# Reading a nanobody interface through its mutants

The target was a DUF4939 domain-containing protein from Salvator merianae, possibly a single domain of it: MRGCPEHAAGDHHPPMTSQEKPTPKLLLLPEKFDGSRDQLPAFLAQAQLYMQLRPEDFPSDHVKVAFLIGHLTGPAAKWAMPYLLQPSPLLANLNGFMQAMRETWGDPVQAETANRQVR

The starting binder was a nanobody of 113 residues: EVQLVESGGGVVQPGGSLRLSCVASRITFSDSFMAWYRQTPGNQRDWLATIFGYNIKVYADSVKGRFTVSRDNAKNTVYLQMNSLRPEDTALYYCRDLDRDYWGQGTLVTVSS

Structure prediction before any mutation:
Amino acid sequence: MRGCPEHAAGDHHPPMTSQEKPTPKLLLLPEKFDGSRDQLPAFLAQAQLYMQLRPEDFPSDHVKVAFLIGHLTGPAAKWAMPYLLQPSPLLANLNGFMQAMRETWGDPVQAETANRQVR
Amino acid sequence: EVQLVESGGGVVQPGGSLRLSCVASRITFSDSFMAWYRQTPGNQRDWLATIFGYNIKVYADSVKGRFTVSRDNAKNTVYLQMNSLRPEDTALYYCRDLDRDYWGQGTLVTVSS
């Protein structure tokens, strides 16, 4: 006893569903950055987008850097506090401050492990 | 729902001082970034000062040295201490929660010459 498979006709139209308009999910406040290295790029991108969408609220790099520091917590906040106490020129230089963060939190030790000489 | 209520406005002579308050309901200010703005008729709102986390404070050049922003987390309140007031400081003053983009209704400050 065996079942007979039935034949089926195929269709040739591809589904051409374009994406709908983006849902407004603007937000948003960046999540606070605690020093988790894998989260630094997302943190910086979200913070920059937030500030770019509200230019009247961020009229200078000084305000923008203060915004970033205000979103730090844990080890990242502790790292940033000396910039405030000894006013660093980086407090008025957003790109410089973001670069200091990338040098501190965005370069994991694993890059050196990948370079280690095994032979 | 967040509600922001400003108070402390009034009439003051040039050279005088006022302290504005902004009280929020339903949130804890310790995590919020709060700012002060002012507006005169026919003009856009001008940013004055922001207080961020860790008591980080920034000021517009027009008020630096005369105005001080501060917060009292136990009272869920942000303050604007305004010293050495001048007639050009006459405006409607607003607080704003930058995190949630809420505005208060404003409190009027009049500095009469």
């Amino acid at each position: 006893m065996r079942g007979c498979p039935e034949h089926a006709a195929g269709d040739h139209h591809p589904p051409m569903t374009s994406q709908e308009k983006p849902t407004p999910k603007l937000l948003l406040l960046p999540e606070k950055f605690d020093g988790s290295r894998d989260q630094l790029p997302a943190f910086l991108a979200q913070a920059q987008l937030y500030m770019q969408l509200r230019p009247e609220d961020f009229p200078s790099d000084h305000v923008k850097v203060a915004f970033l520091i205000g979103h730090l917590t844990g080890p990242a906040a502790k790292w940033a506090m000396p910039y405030l106490l000894q006013p660093s020129p980086l407090l008025a230089n957003l790109n410089g401050f973001m670069q200091a963060m990338r040098e501190t939190w965005g370069d994991p030790v694993q890059a050196e492990t990948a370079n280690r000489q095994v032979r | 729902e967040v509600q922001l209520v400003e108070s402390g406005g009034g009439v003051v002579q040039p050279g005088g001082s006022l302290r504005l308050s902004c009280v929020a309901s339903r949130i804890t200010f310790s995590d919020s970034f709060m700012a002060w703005y002012r507006q005169t008729p026919g003009n856009q709102r001008d940013w004055l000062a922001t207080i961020f986390g860790y008591n980080i404070k920034v000021y517009a050049d027009s008020v630096k040295g005369r105005f001080t922003v501060s917060r009292d987390n136990a009272k869920n309140t942000v303050y604007l201490q305004m010293n050495s007031l001048r007639p050009e400081d006459t405006a409607l003053y607003y607080c704003r929660d930058l995190d949630r983009d809420y505005w208060g209704q404003g409190t009027l400050v009049t500095v009469s010459s």

Residues are numbered sequentially along each chain, not by an antibody scheme. Nobody measured binding here; every structure and outcome was predicted by computer.

The site combined a largely nonpolar helical surface, including target V63, A66, F67, I69, A77, M81 and L84, with polar residues such as K32, Y50 and D57. The nanobody covered the nonpolar part with F33 of CDR1, F52, Y54, I56 and V58 of CDR2, and framework W47. Binder D31 formed a salt bridge with target K32, while binder Y37 and R96 engaged target D57. Each mutant was made from the baseline, meaning the best design so far, and compared with it.

## 1. Y54->F and D99->N

The variant with Y54->F and D99->N looked like a worse binder than the baseline in the prediction. In CDR2, Y54 had rested against target A77 and M81 and hydrogen-bonded to the backbone of L72; in CDR3, D99 had touched target L29. The replacements removed a hydroxyl and a charge, respectively. The mutant could not be placed reliably, and their effects could not be separated.

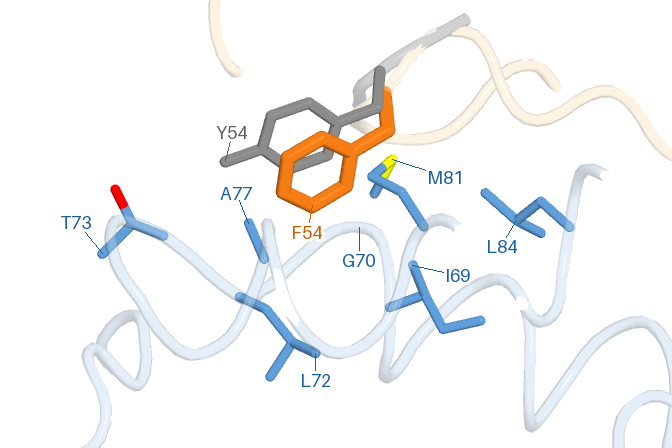
Y54->F overlaid on the baseline pose near target L72, A77 and M81, with the old side chain gray, the new one orange and target residues blue. In every panel, a dashed line is a polar contact in that particular model; the text counts only contacts that most of the models share.

## 2. F33->L and Y54->E

F33->L with Y54->E was predicted to render the binder far less potent. F33 had lain against target F67, G70 and H71. Both replacements removed aromatic rings, and glutamate brought a charge to the position beside nonpolar target A77 and M81. Either change could have been costly, but no trustworthy binding geometry emerged.

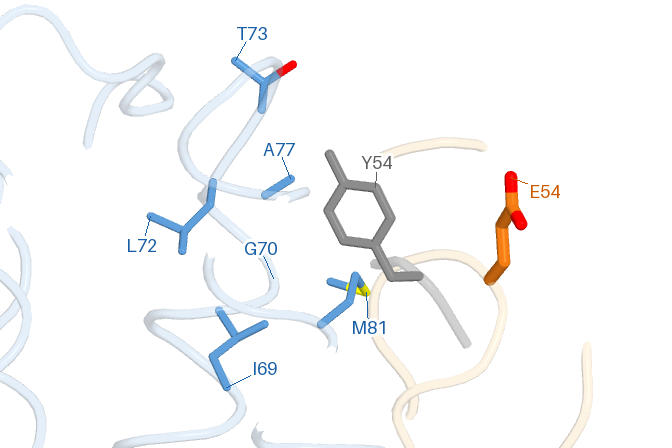
Y54->E overlaid on the baseline pose near target L72, A77 and M81.

## 3. I56->L

For I56->L, the computed binding verdict was unfavorable. This CDR2 isoleucine had nestled against target A66, I69 and L84. Leucine is equally large and similarly hydrophobic but branches farther from the backbone, so shape may have mattered. The mutant's placement was too uncertain to confirm this.

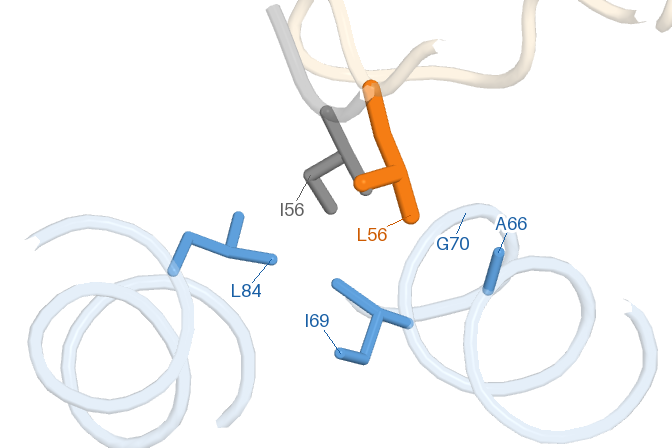
I56->L near target A66, I69 and L84.

## 4. Y54->F

On its own, Y54->F was modelled as a worse binder than the baseline, which remained the starting design. Phenylalanine retained the ring but lacked the hydroxyl able to hydrogen-bond to the target L72 backbone. The complex was again poorly defined, yet this isolated replacement suggested that the hydroxyl helped anchor CDR2.

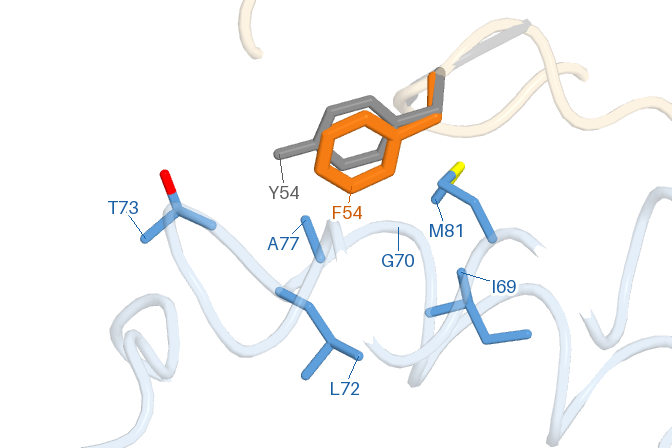
Y54->F overlaid on the baseline pose near target G70, L72, A77 and M81.

## 5. F52->L

F52->L was expected to make the binder far less potent. The CDR2 ring had covered target V63, A66 and F67. Leucine offers less surface, which this version of the interface may have been unable to spare. Without a dependable model of the complex, its new contacts stayed unknown.

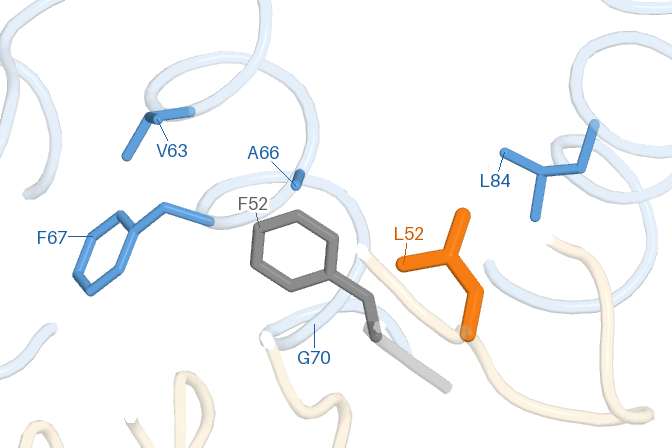
F52->L near target V63, A66 and F67.

## 6. L98->S and R100->Y

The predicted verdict on L98->S with R100->Y was strongly favorable, and this mutant became the baseline. In CDR3, L98 had leaned on target D57 and made a backbone hydrogen bond to Y50, whereas S98 only grazed Y50. R100 had lacked a lasting contact, and Y100 merely brushed target P24.

Those faint contacts explained little. However, the nanobody settled differently: binder F33 reached target F58, Y37 hydrogen-bonded to the backbone of target E56, and R96 formed a salt bridge with E56. The gain may have come from this repositioning, but neither replacement could be credited alone.

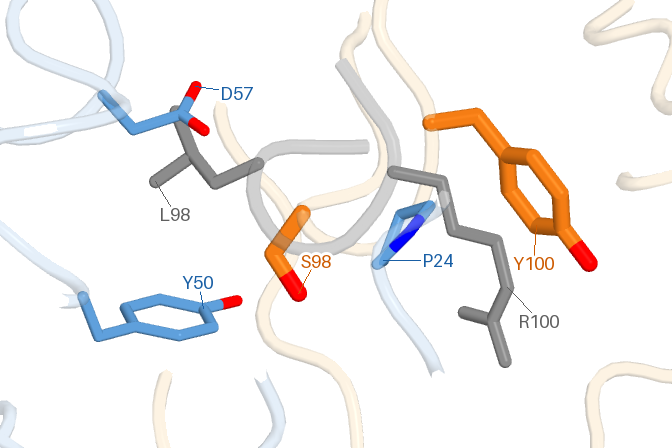
L98->S and R100->Y near target P24, Y50 and D57, with the old binder superimposed on the new pose.

## 7. I56->L

Made on the new baseline, I56->L looked like a worse binder in the model. Leucine met target A66, I69 and L84, as isoleucine had, but the binder moved and its Y54 lost contact with target M81. Altered branching apparently preserved the local contacts at the expense of a neighbor's fit.

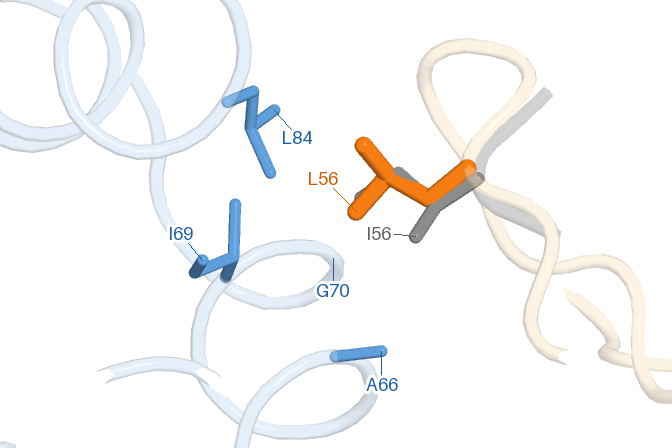
I56->L beside target A66, I69, G70 and L84.

## 8. G53->H

G53->H was predicted to leave the binder about equally potent. This CDR2 glycine had only skimmed target G70, and histidine made firmer contact with it. There seemed to be room for a side chain, but filling it brought no evident benefit, so the baseline stood.

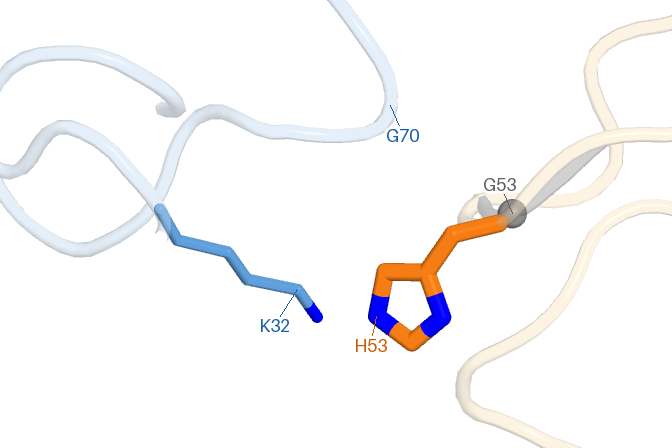
G53->H near target K32 and G70.

## 9. F52->P

For F52->P, the modelled verdict was strongly unfavorable. Phenylalanine's contacts with target V63, A66 and F67 gave way to a proline contact with G70, and the binder changed position. Proline probably left the nonpolar patch uncovered, and its constrained backbone may also have distorted CDR2.

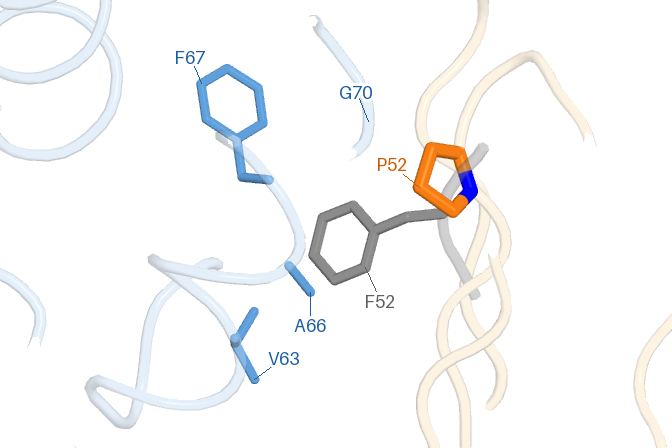
F52->P near target V63, A66, F67 and G70.

## 10. D99->Y

The D99->Y variant was predicted to be a better binder and became the baseline. In the preceding baseline, D99 had only marginal contact with target P24 and Y50. Tyrosine settled against target L29, a nonpolar partner plausibly better served by a ring than by a carboxylate. Next door, binder S98 gained close contact and a hydrogen bond with target D57.

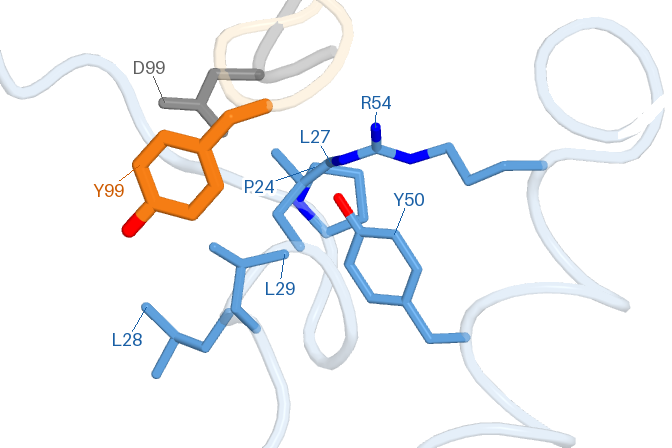
D99->Y near target P24, L29 and Y50.

## 11. F52->L and Y99->T

F52->L with Y99->T left the computed potency about the same, and the baseline was kept. L52 retained target A66 and F67 but lost V63. T99 traded tyrosine's firm contact with target L29 for glancing ones with L26, L29, Y50 and R54.

Meanwhile, binder Y54 reached target I69 and binder Y100 reached target L26, perhaps compensating. Since F52->L alone had been predicted to harm the starting design badly, its cost apparently depended on the surrounding sequence.

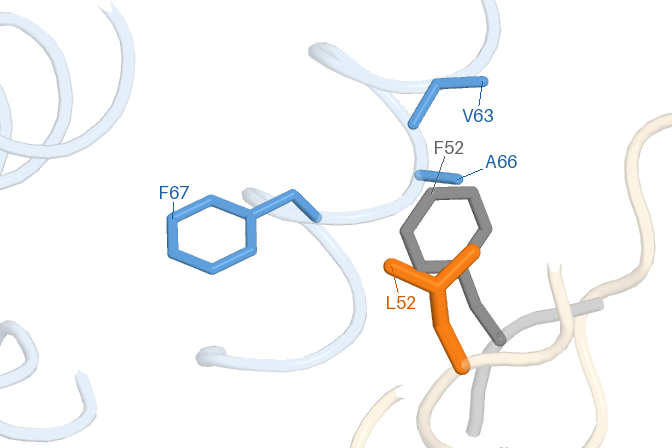
F52->L beside target V63, A66 and F67.

## 12. G53->R

The predicted binding verdict on G53->R was favorable, making this mutant the baseline. Where glycine had scarcely reached target G70, arginine lay along K32 and G70 and hydrogen-bonded to the backbone of L72. This put a positive charge near that of target K32, but the added packing and hydrogen bond seemingly outweighed the repulsion. Histidine had supplied no such bond.

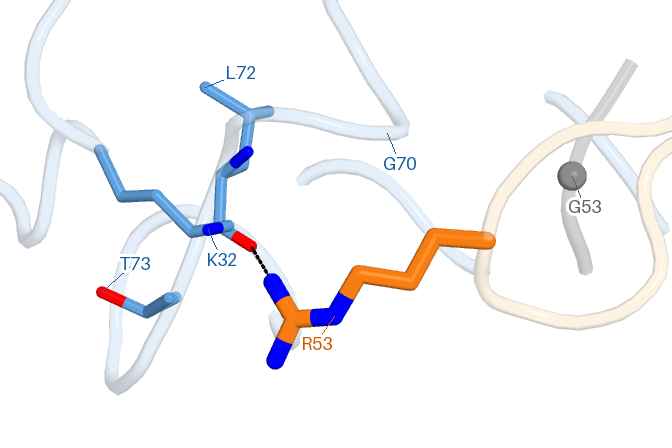
G53->R near target K32, G70 and L72.

## 13. S98->M and D101->I

The variant with S98->M and D101->I looked like a worse binder in the prediction. M98 kept the backbone hydrogen bond to target Y50 and reached F58, but gave up serine's contact and hydrogen bond with D57. I101 touched target K25, whereas D101 had had no consistent partner. The binder also moved, and its F33 lost target F58. Methionine may have displaced that ring, although neither replacement was tested alone.

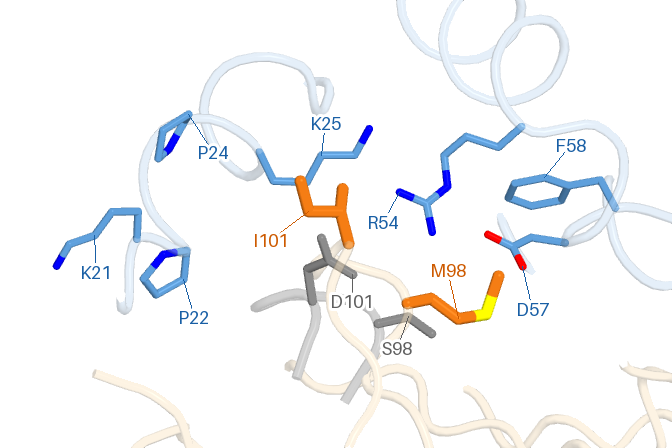
S98->M and D101->I near target K25, D57 and F58.

## 14. Y54->R

Y54->R was expected to render the binder less potent. Tyrosine had fitted against target G70, A77 and M81 while hydrogen-bonding to the L72 backbone; arginine only brushed L72, T73 and A77. Binder R53 also lost its contact with target G70, and Y37 its hydrogen bond to target D57. Together with Y54->F, this suggested that the position needed both ring and hydroxyl.

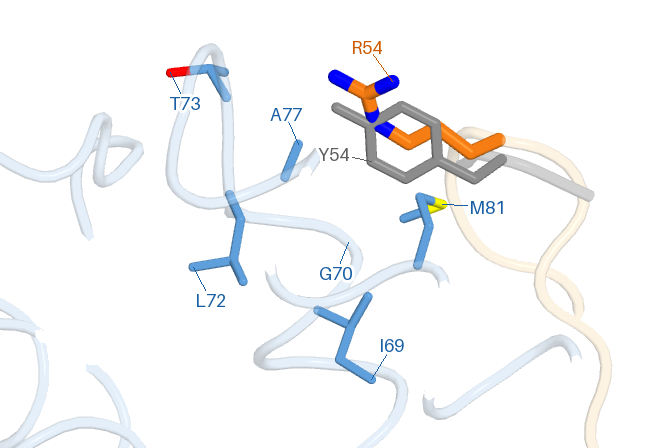
Y54->R near target L72, T73, A77 and M81.

## 15. R53->Y

For R53->Y, the computed verdict was unfavorable. Tyrosine still lay against target K32 and G70 and removed the clash of like charges, but it lost the hydrogen bond to the L72 backbone. Also gone were the links from binder D31 to target K32, Y37 to D57, and Y54 to A77. Arginine's flexible reach and hydrogen bonding probably suited this spot better than a rigid ring.

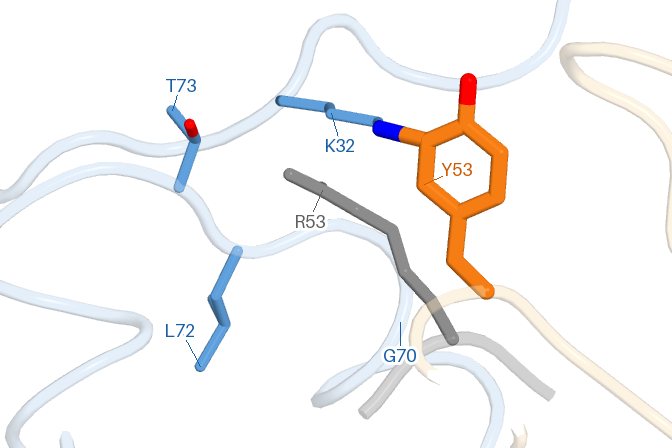
R53->Y near target K32, G70 and L72.

## 16. D101->S

The D101->S variant was modelled as neither a better nor a worse binder, so the baseline stayed. The CDR3 aspartate had made no persistent contact, and serine only grazed target R54. The binder shifted and its Y37 lost the hydrogen bond to target D57, without a clear overall cost. Position 101 seemed peripheral.

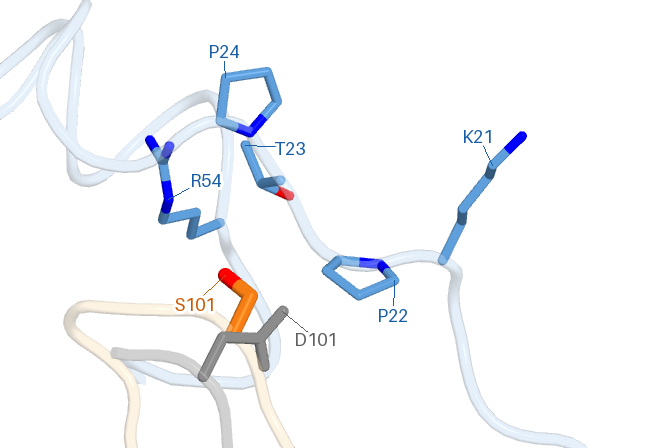
D101->S near target P24 and R54.

## The final design and the target's preferences

The best design came from mutant 12 and carried G53->R, L98->S, D99->Y and R100->Y: EVQLVESGGGVVQPGGSLRLSCVASRITFSDSFMAWYRQTPGNQRDWLATIFRYNIKVYADSVKGRFTVSRDNAKNTVYLQMNSLRPEDTALYYCRDSYYDYWGQGTLVTVSS

Its interface was modelled with confidence, and it was predicted to bind far better than the starting nanobody.

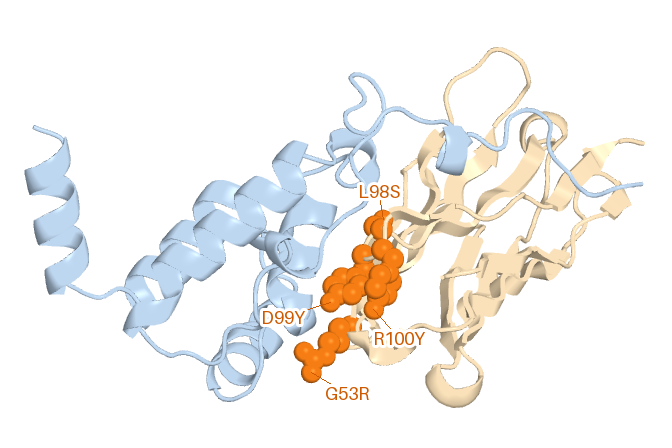
The final complex, with the target pale blue, the binder pale orange and side chains that differ from the start as orange spheres.

The predictions favored nonpolar coverage of the target's helices, with hydrogen bonds alongside. In CDR2, that meant F52 over target V63, A66 and F67, isoleucine at 56 against A66, I69 and L84, and tyrosine at 54 against A77 and M81. Binder R53 and Y54 both bonded to the target L72 backbone.

In CDR3, they favored small, polar S98 beside target D57 and aromatic Y99 against target L26 and L29. S98 arrived together with Y100, so their individual contributions remained unresolved. Binder D31, F33, Y37, W47, V58 and R96 completed the interface, though none was tested alone.

The predictions argued against proline at 52, leucine at 56, phenylalanine or arginine at 54, and exchanging R53 for tyrosine. Leucine at 52 was risky, tolerated only in a later design alongside Y99->T. Overall, they favored side chains that fitted their own patch of the target while preserving their neighbors' contacts.